# Antibody Fv variants against a Pantoea XRE family transcriptional regulator

Target, an XRE family transcriptional regulator from Pantoea: MDEHESVGRFLASLLAEYDMSVDKFCRRSGLREHEVRLILRDVMTVTPALAEKLGRVLYSPGFWLVRQAMSELRKLSHDS

Starting Fv, with heavy (HC) and light (LC) chains each numbered sequentially: VH: QVQLQQPGAEVVKPGASVRLSCKASGYTFTGYYMNWVKQRPGQGLEWIGNINTLDRSTNHNEKFKSKATLTADTSSSTAYMQLSSLTSDDSAVYYCARASRFGGYFEYWGQGTTLTVSS VL: DVQMTQSPASLSVSVGETVTITCRASENIDNFLAWYQQKQGKSPQLLVYAAKKLAAGVPSRFSGSGSGTQYSLKINSLQSEDFGSYYCQHFKNPPPTFGSGTKLEIK

Folding the sequences together gives this model.
Amino acid sequence: MDEHESVGRFLASLLAEYDMSVDKFCRRSGLREHEVRLILRDVMTVTPALAEKLGRVLYSPGFWLVRQAMSELRKLSHDS
Amino acid sequence: QVQLQQPGAEVVKPGASVRLSCKASGYTFTGYYMNWVKQRPGQGLEWIGNINTLDRSTNHNEKFKSKATLTADTSSSTAYMQLSSLTSDDSAVYYCARASRFGGYFEYWGQGTTLTVSS
Amino acid sequence: DVQMTQSPASLSVSVGETVTITCRASENIDNFLAWYQQKQGKSPQLLVYAAKKLAAGVPSRFSGSGSGTQYSLKINSLQSEDFGSYYCQHFKNPPPTFGSGTKLEIK
């Protein structure tokens, strides 16, 4: 993946790819709607606890942590 | 262009260990899980496990947890699987496969390594 | 673990025929299902993901359908390059598991 995609944009792409509503994502992940919307807006950092819930929709909690880490490294490159 | 390169064949004796390699190119190696899949004639396809290539953490199918050890070398963009205490049941084709960006399904597959365990 | 029951195990068919291959999951997999094609002596190749979305470059004669526990792959107007084996795979939760395969042979 060459794109400097934030976690929020990645989540939006996932929802679009599977034609999944925010409501369905909430039911599958165990997240509440406001949490999902904060993640979509990139105002909530993906912690291991959030990654576990995000991963319930797909089996990759660690993948969410990798996406968060890559996003943070990209931000540090630009902000420095 | 995404490519996963594996050696074509390995011949080993029962009781030995072998390390199979999977060299990746054409994408950011640390951005995707690398998966390993076993195929024996008549047995179909079995997922062995995967590795997070960034932090090197692994997940295994319980069936293979004591058989397979997964590692990765980010400097060479190469994933490895070591199979231990080989028996004839380990004779198979072994594929590495890169997951999709969302995980779950396998978008790109290596050509497979045919492992023969023979006395 | 989710078990995938795939049928038929093999088919003898002619070019131009329409083929349907089915997979049943032991529980609801909510469209987290992929189909792979494996030609003789080659590695698997992704055909379909999310039950019905075609992978890049896959001809439109292939289509996936289904929901819940029942899924199908359909090949319209079979071509000579379509012979080989087909596998379904769920990816709802670990471990991902595969169907036993369907071998498609020329009649």

All structures and binding effects here were predicted by a model, and experiments might show otherwise.

## Light-chain loops

The first variant, LC Ala50Met + LC Lys92Tyr, was predicted to boost binding and became the template. In CDR-L3, Lys92 had only grazed target Arg28 and Val57, whereas tyrosine lay against Arg28 and hydrogen-bonded to it through its own backbone. Removing a positive charge beside an arginine plausibly helped. In CDR-L2, methionine kept alanine's contact with target Tyr18 while offering a larger nonpolar surface. Either mutation could have supplied the gain.

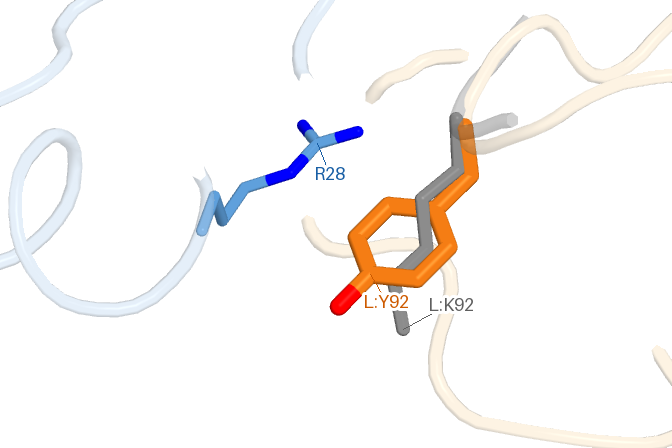
LC Lys92Tyr beside target Arg28, with the old side chain overlaid in gray, the new one in orange and the target in blue. Throughout, dashed lines are the polar contacts of just the one model drawn; the text counts only contacts that most of the models share.

## Heavy-chain loops

HC Arg56Gly + HC Phe102His + HC Tyr105Val ranked better and was carried forward. In CDR-H3, histidine retained phenylalanine's packing against target Phe10, Ser13, Leu14, Glu17 and Tyr18. It lost a backbone hydrogen bond to target Tyr59 but bonded to Ser13 and the Leu14 backbone, suggesting that a polar ring suited this site. Valine gave up tyrosine's bond to target Glu17 and most contact with Tyr18, against which LC Tyr49 now packed. Position 56 in CDR-H2 made no lasting contact either way.

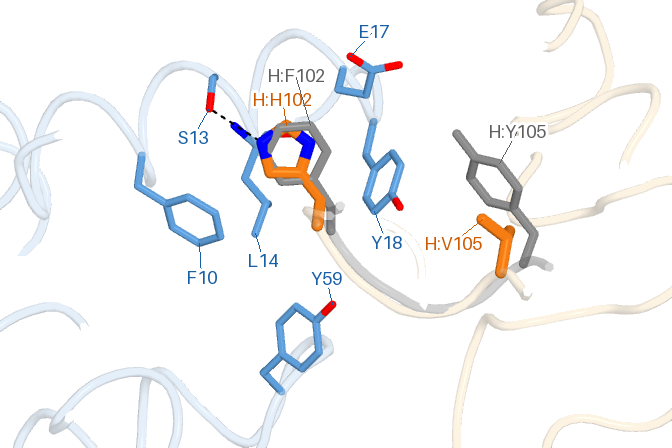
HC Phe102His + HC Tyr105Val among target Phe10, Ser13, Leu14, Glu17, Tyr18 and Tyr59.

The calculation strongly disfavored HC Tyr32Lys + HC Gly103Val. The Gly103 backbone had hydrogen-bonded to target Tyr18; valine instead met target Tyr59, and the pose shifted. HC Ser100 lost its bond to target Tyr18, and HC Arg101 its salt bridge to target Glu5. A branched side chain may not have fitted this part of CDR-H3, although Lys32 in CDR-H1, which just brushed target Met1, could have contributed.

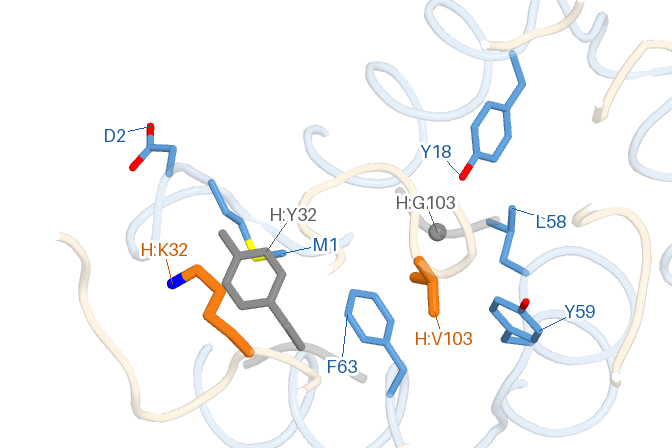
HC Tyr32Lys + HC Gly103Val with target Met1, Tyr18 and Tyr59.

HC Asp55Phe + HC Ser100Asp was a poorer predicted binder. Phenylalanine gave CDR-H2 new packing against target Gly62, Leu65 and Val66, and Asp100 preserved serine's hydrogen bond to target Tyr18. However, HC Gly103 lost its bond to that tyrosine and LC Tyr49 its packing against it. A charge beside the ring may have cost more than the added hydrophobic contact returned.

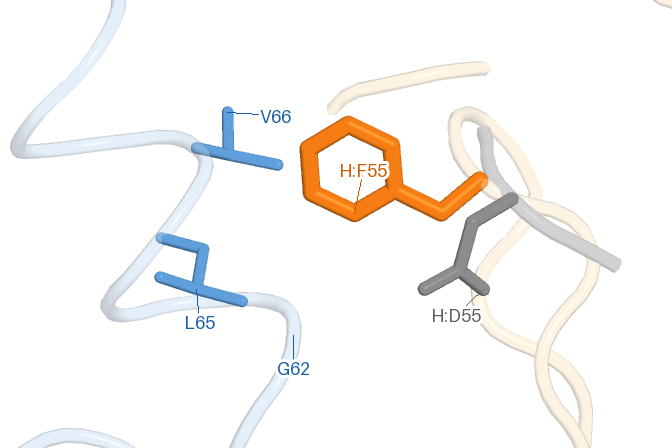
HC Asp55Phe with target Gly62, Leu65 and Val66.

## CDR-H3 and the neighboring light chain

HC Gly104Arg + LC Tyr49Glu was predicted to diminish binding. Framework Tyr49 had lain against target Glu17 and Tyr18 and hydrogen-bonded to Glu17. Glutamate packed and bonded only with Tyr18, perhaps repelled by Glu17. Arginine found no stable partner where glycine had grazed target Leu58, and the pose shifted, separating HC Leu54 from target Val66.

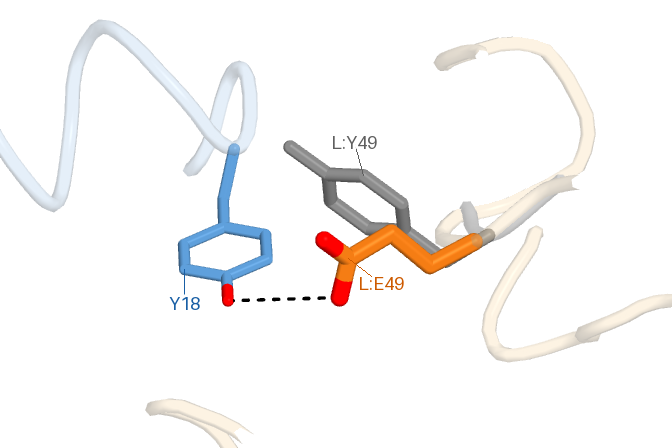
LC Tyr49Glu near target Tyr18, with the old binder overlaid on the new pose.

By the model, HC Arg101Tyr + LC Phe91Met was less likely to bind. Tyrosine stayed against target Phe10 but lost arginine's salt bridge to Glu5 and hydrogen bond to Ser13. In CDR-L3, methionine did not maintain phenylalanine's contacts with target Tyr18 and Leu58. Both mutations removed interactions, so neither could be singled out.

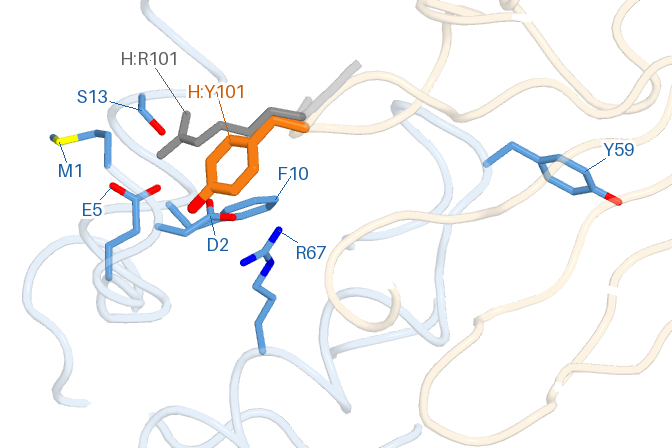
HC Arg101Tyr among target Glu5, Phe10, Ser13, Tyr59 and Arg67.

## CDR-H2 and CDR-L3

HC Ser57Tyr + LC Pro94Leu + LC Pro96Trp ranked about level with the template and was not kept. None of the original residues had steadily touched the target. Tyrosine now reached target Pro61, leucine met Tyr59, and tryptophan skimmed Leu58 and Tyr59, but the extra contacts brought no net benefit.

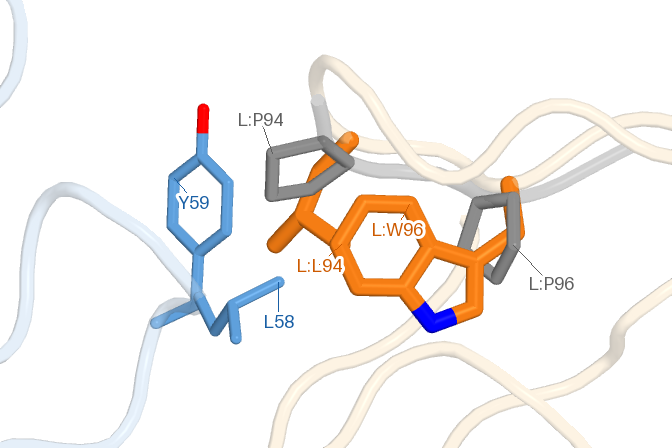
LC Pro94Leu + LC Pro96Trp with target Leu58 and Tyr59.

HC Ser57Tyr + LC Pro94Leu was a better predicted binder and became the template. Tyr57 rested against target Ser60, while Leu94 made no persistent contact, so the ring's longer reach was a possible explanation. This variant differed from the previous one only at LC position 96, indicating that tryptophan there had cancelled the gain.

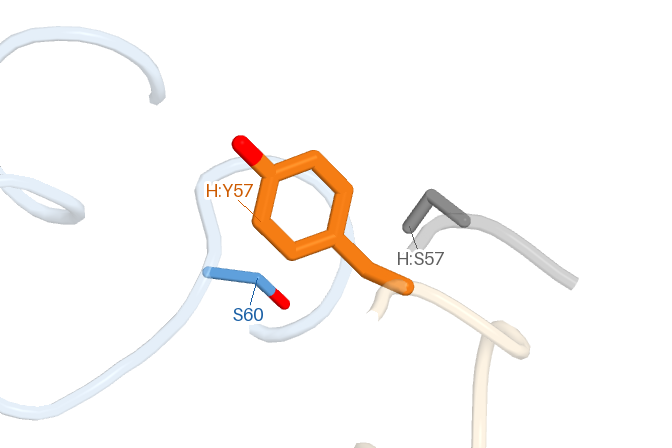
HC Ser57Tyr beside target Ser60.

## Around target Glu17 and Tyr18

HC Val105Tyr + LC Met50Ala, which restored two starting residues, ranked far worse. Tyr105 packed against target Glu17 and Tyr18 and bonded to Glu17, while LC Tyr49 lost its own Glu17 bond and Tyr18 packing. The two binder tyrosines appeared to compete for one patch. Alanine still touched target Tyr18, but had less surface to offer than methionine.

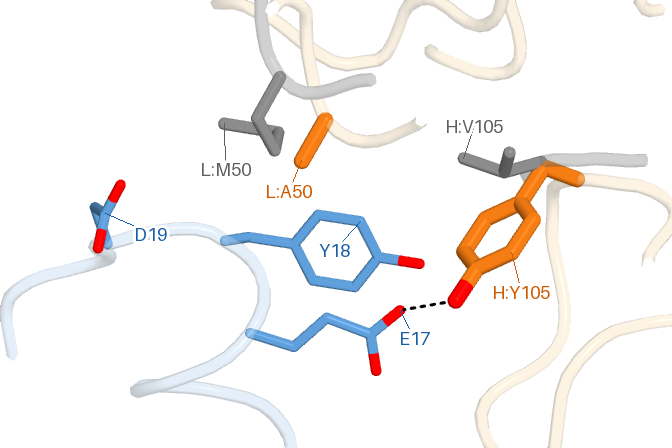
HC Val105Tyr + LC Met50Ala with target Glu17, Tyr18 and Asp19.

HC Val105Tyr + LC Pro96Trp was disfavored by the calculation. Tyr105 bonded to target Glu17 and Trp96 gained packing with target Tyr59, but LC Tyr49 lost the same two interactions, and HC Ser100 its bond to target Tyr18. Keeping LC Met50 thus did not prevent the disruption.

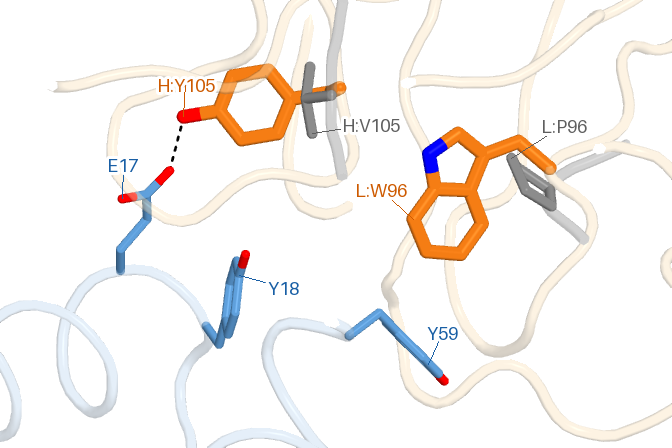
HC Val105Tyr + LC Pro96Trp with target Glu17, Tyr18 and Tyr59.

Predicted binding fell sharply with HC Val105Tyr + LC Asn31Lys + LC Met50Ala. Tyr105 again took over the bond to target Glu17, and LC Tyr49 came away from target Tyr18. New hydrogen bonds from HC His102 evidently did not compensate. In CDR-L1, neither asparagine nor lysine at position 31 held a target contact.

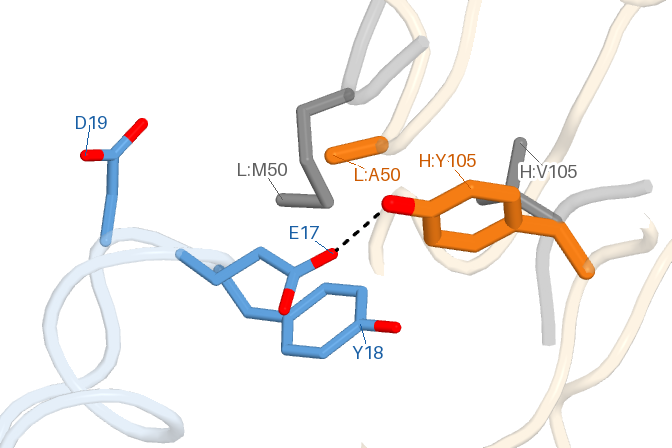
HC Val105Tyr + LC Met50Ala beside target Glu17, Tyr18 and Asp19.

LC Asn31Lys + LC Met50Ala + LC Pro96Trp was a much poorer predicted binder. Ala50 scarcely reached target Tyr18, and LC Tyr49 lost its packing there even with HC Val105 in place. Lys31 found no partner and Trp96 only brushed target Tyr59. Methionine may therefore have helped to seat its neighbor, Tyr49.

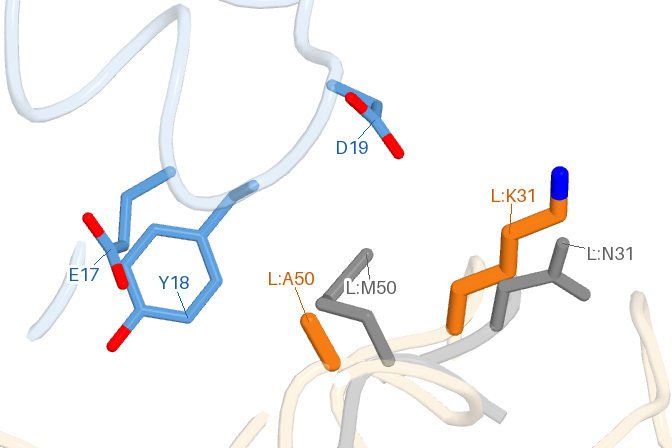
LC Asn31Lys + LC Met50Ala with target Glu17, Tyr18 and Asp19.

HC Val105Tyr + LC Leu33Phe + LC Pro96Trp ranked worse. Tyr105 lay against target Tyr18 in place of LC Tyr49, again suggesting competition. Position 33 in CDR-L1 remained out of steady contact, and Trp96 only grazed target Leu58.

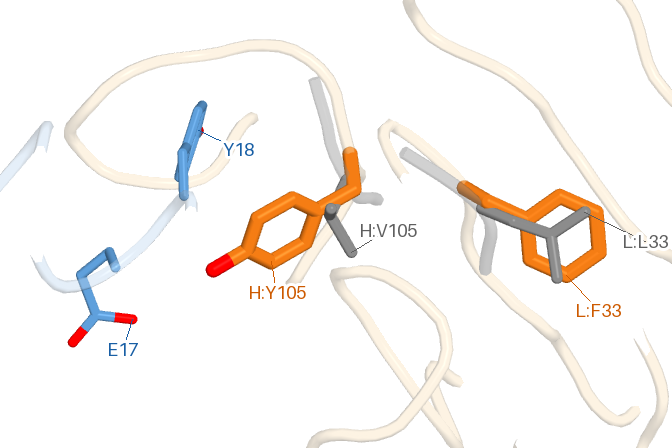
HC Val105Tyr + LC Leu33Phe with target Glu17 and Tyr18.

## Across the two chains

The model rated HC Tyr33Leu + LC Tyr49Ser + LC Tyr92Phe far less likely to bind. In CDR-H1, Tyr33 had packed against target Tyr59 and bonded to the Ser60 backbone; leucine met target Phe63 instead. Serine lost all of Tyr49's interactions with target Glu17 and Tyr18. Phe92 preserved both interactions with target Arg28, making the other two mutations the likelier causes.

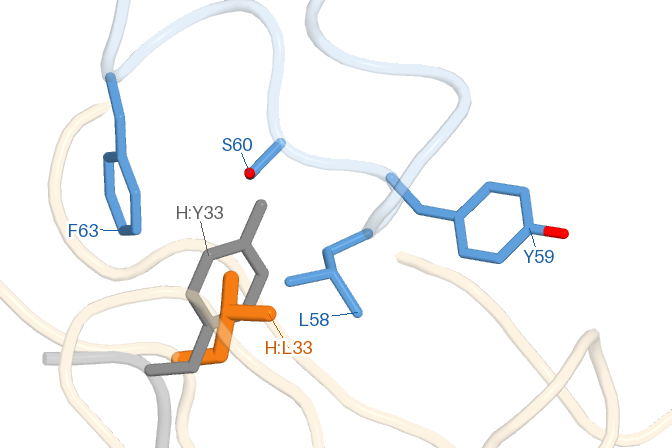
HC Tyr33Leu among target Leu58, Tyr59, Ser60 and Phe63.

HC Ala99Gly + LC Met50Ala was predicted to diminish binding greatly. Ala50 still touched target Tyr18, but LC Tyr49 again lost its packing there. Position 99 had no stable contact before or after, which pointed toward the loss of methionine, although glycine might also have loosened CDR-H3.

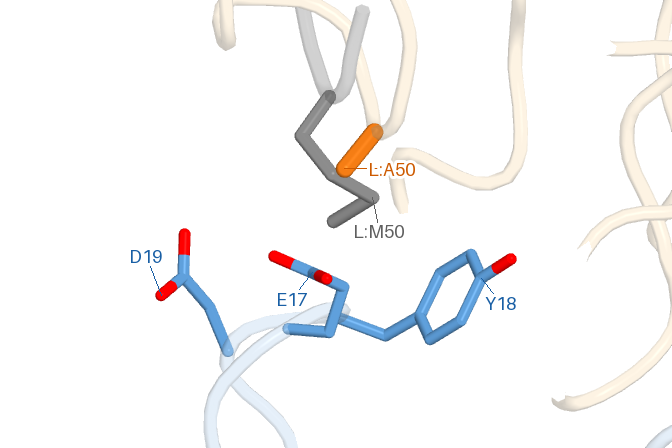
LC Met50Ala with target Glu17, Tyr18 and Asp19.

HC Leu54Thr + HC Gly103Asp was strongly disfavored by the calculation. Leucine had covered hydrophobic target Phe63 and Val66, whereas threonine met only Gly62. Aspartate traded glycine's bond to target Tyr18 for packing and a backbone bond with Val57. The pose shifted, taking HC Arg101 and HC His102 off target Phe10. As with valine earlier, a side chain at position 103 may have displaced the loop.

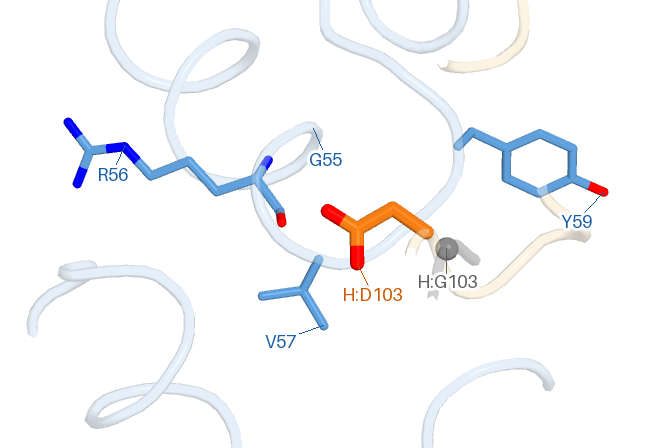
HC Gly103Asp near target Gly55, Arg56, Val57 and Tyr59, with the old binder overlaid on the new pose.

HC Val105Tyr + LC Asn31Lys ranked far worse. Tyr105 took over the target Glu17 bond and Tyr18 packing from LC Tyr49, while Lys31 stayed unengaged. The contacts alone did not explain so large a drop.

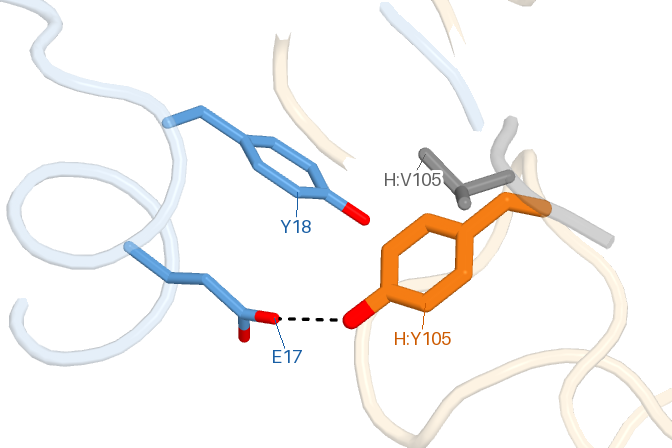
HC Val105Tyr beside target Glu17 and Tyr18.

## The whole interface

The best design carried HC Arg56Gly + HC Ser57Tyr + HC Phe102His + HC Tyr105Val + LC Ala50Met + LC Lys92Tyr + LC Pro94Leu. It ranked far better than the starting Fv, and its interface was predicted with moderate confidence.

Final sequence: VH: QVQLQQPGAEVVKPGASVRLSCKASGYTFTGYYMNWVKQRPGQGLEWIGNINTLDGYTNHNEKFKSKATLTADTSSSTAYMQLSSLTSDDSAVYYCARASRHGGVFEYWGQGTTLTVSS VL: DVQMTQSPASLSVSVGETVTITCRASENIDNFLAWYQQKQGKSPQLLVYMAKKLAAGVPSRFSGSGSGTQYSLKINSLQSEDFGSYYCQHFYNLPPTFGSGTKLEIK

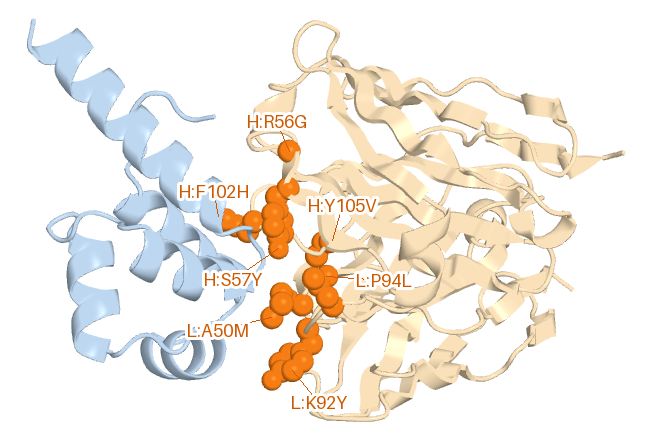
The final complex, with the target in pale blue, the binder in pale orange and the mutated side chains as orange spheres.

Because mutations came in groups, most preferences at single positions remained inferences. The predictions favored surrounding target Tyr18 with aromatic and nonpolar side chains from LC Phe32, Tyr49, Met50 and Phe91, supported by hydrogen bonds from HC Ser100 and the HC Gly103 backbone. Nearby, they favored a polar ring at HC 102 against target Ser13 and Leu14, and arginine at HC 101 opposite target Glu5.

Along target Tyr59 to Val66, the preferred design used aromatic HC Tyr33 and Tyr57, hydrophobic HC Leu54, and polar HC Asn52 and Asp55. Elsewhere it set a ring at LC 92 against target Arg28, and paired LC Asp30 and Lys53 with target Lys24 and Asp19, respectively.

The calculation disfavored variants with tyrosine at HC 105, alanine at LC 50, lysine at LC 31 or tryptophan at LC 96, and those replacing HC Gly103 or LC Tyr49. Above all, it favored preserving the arrangement around target Glu17 and Tyr18 over adding contacts at its expense.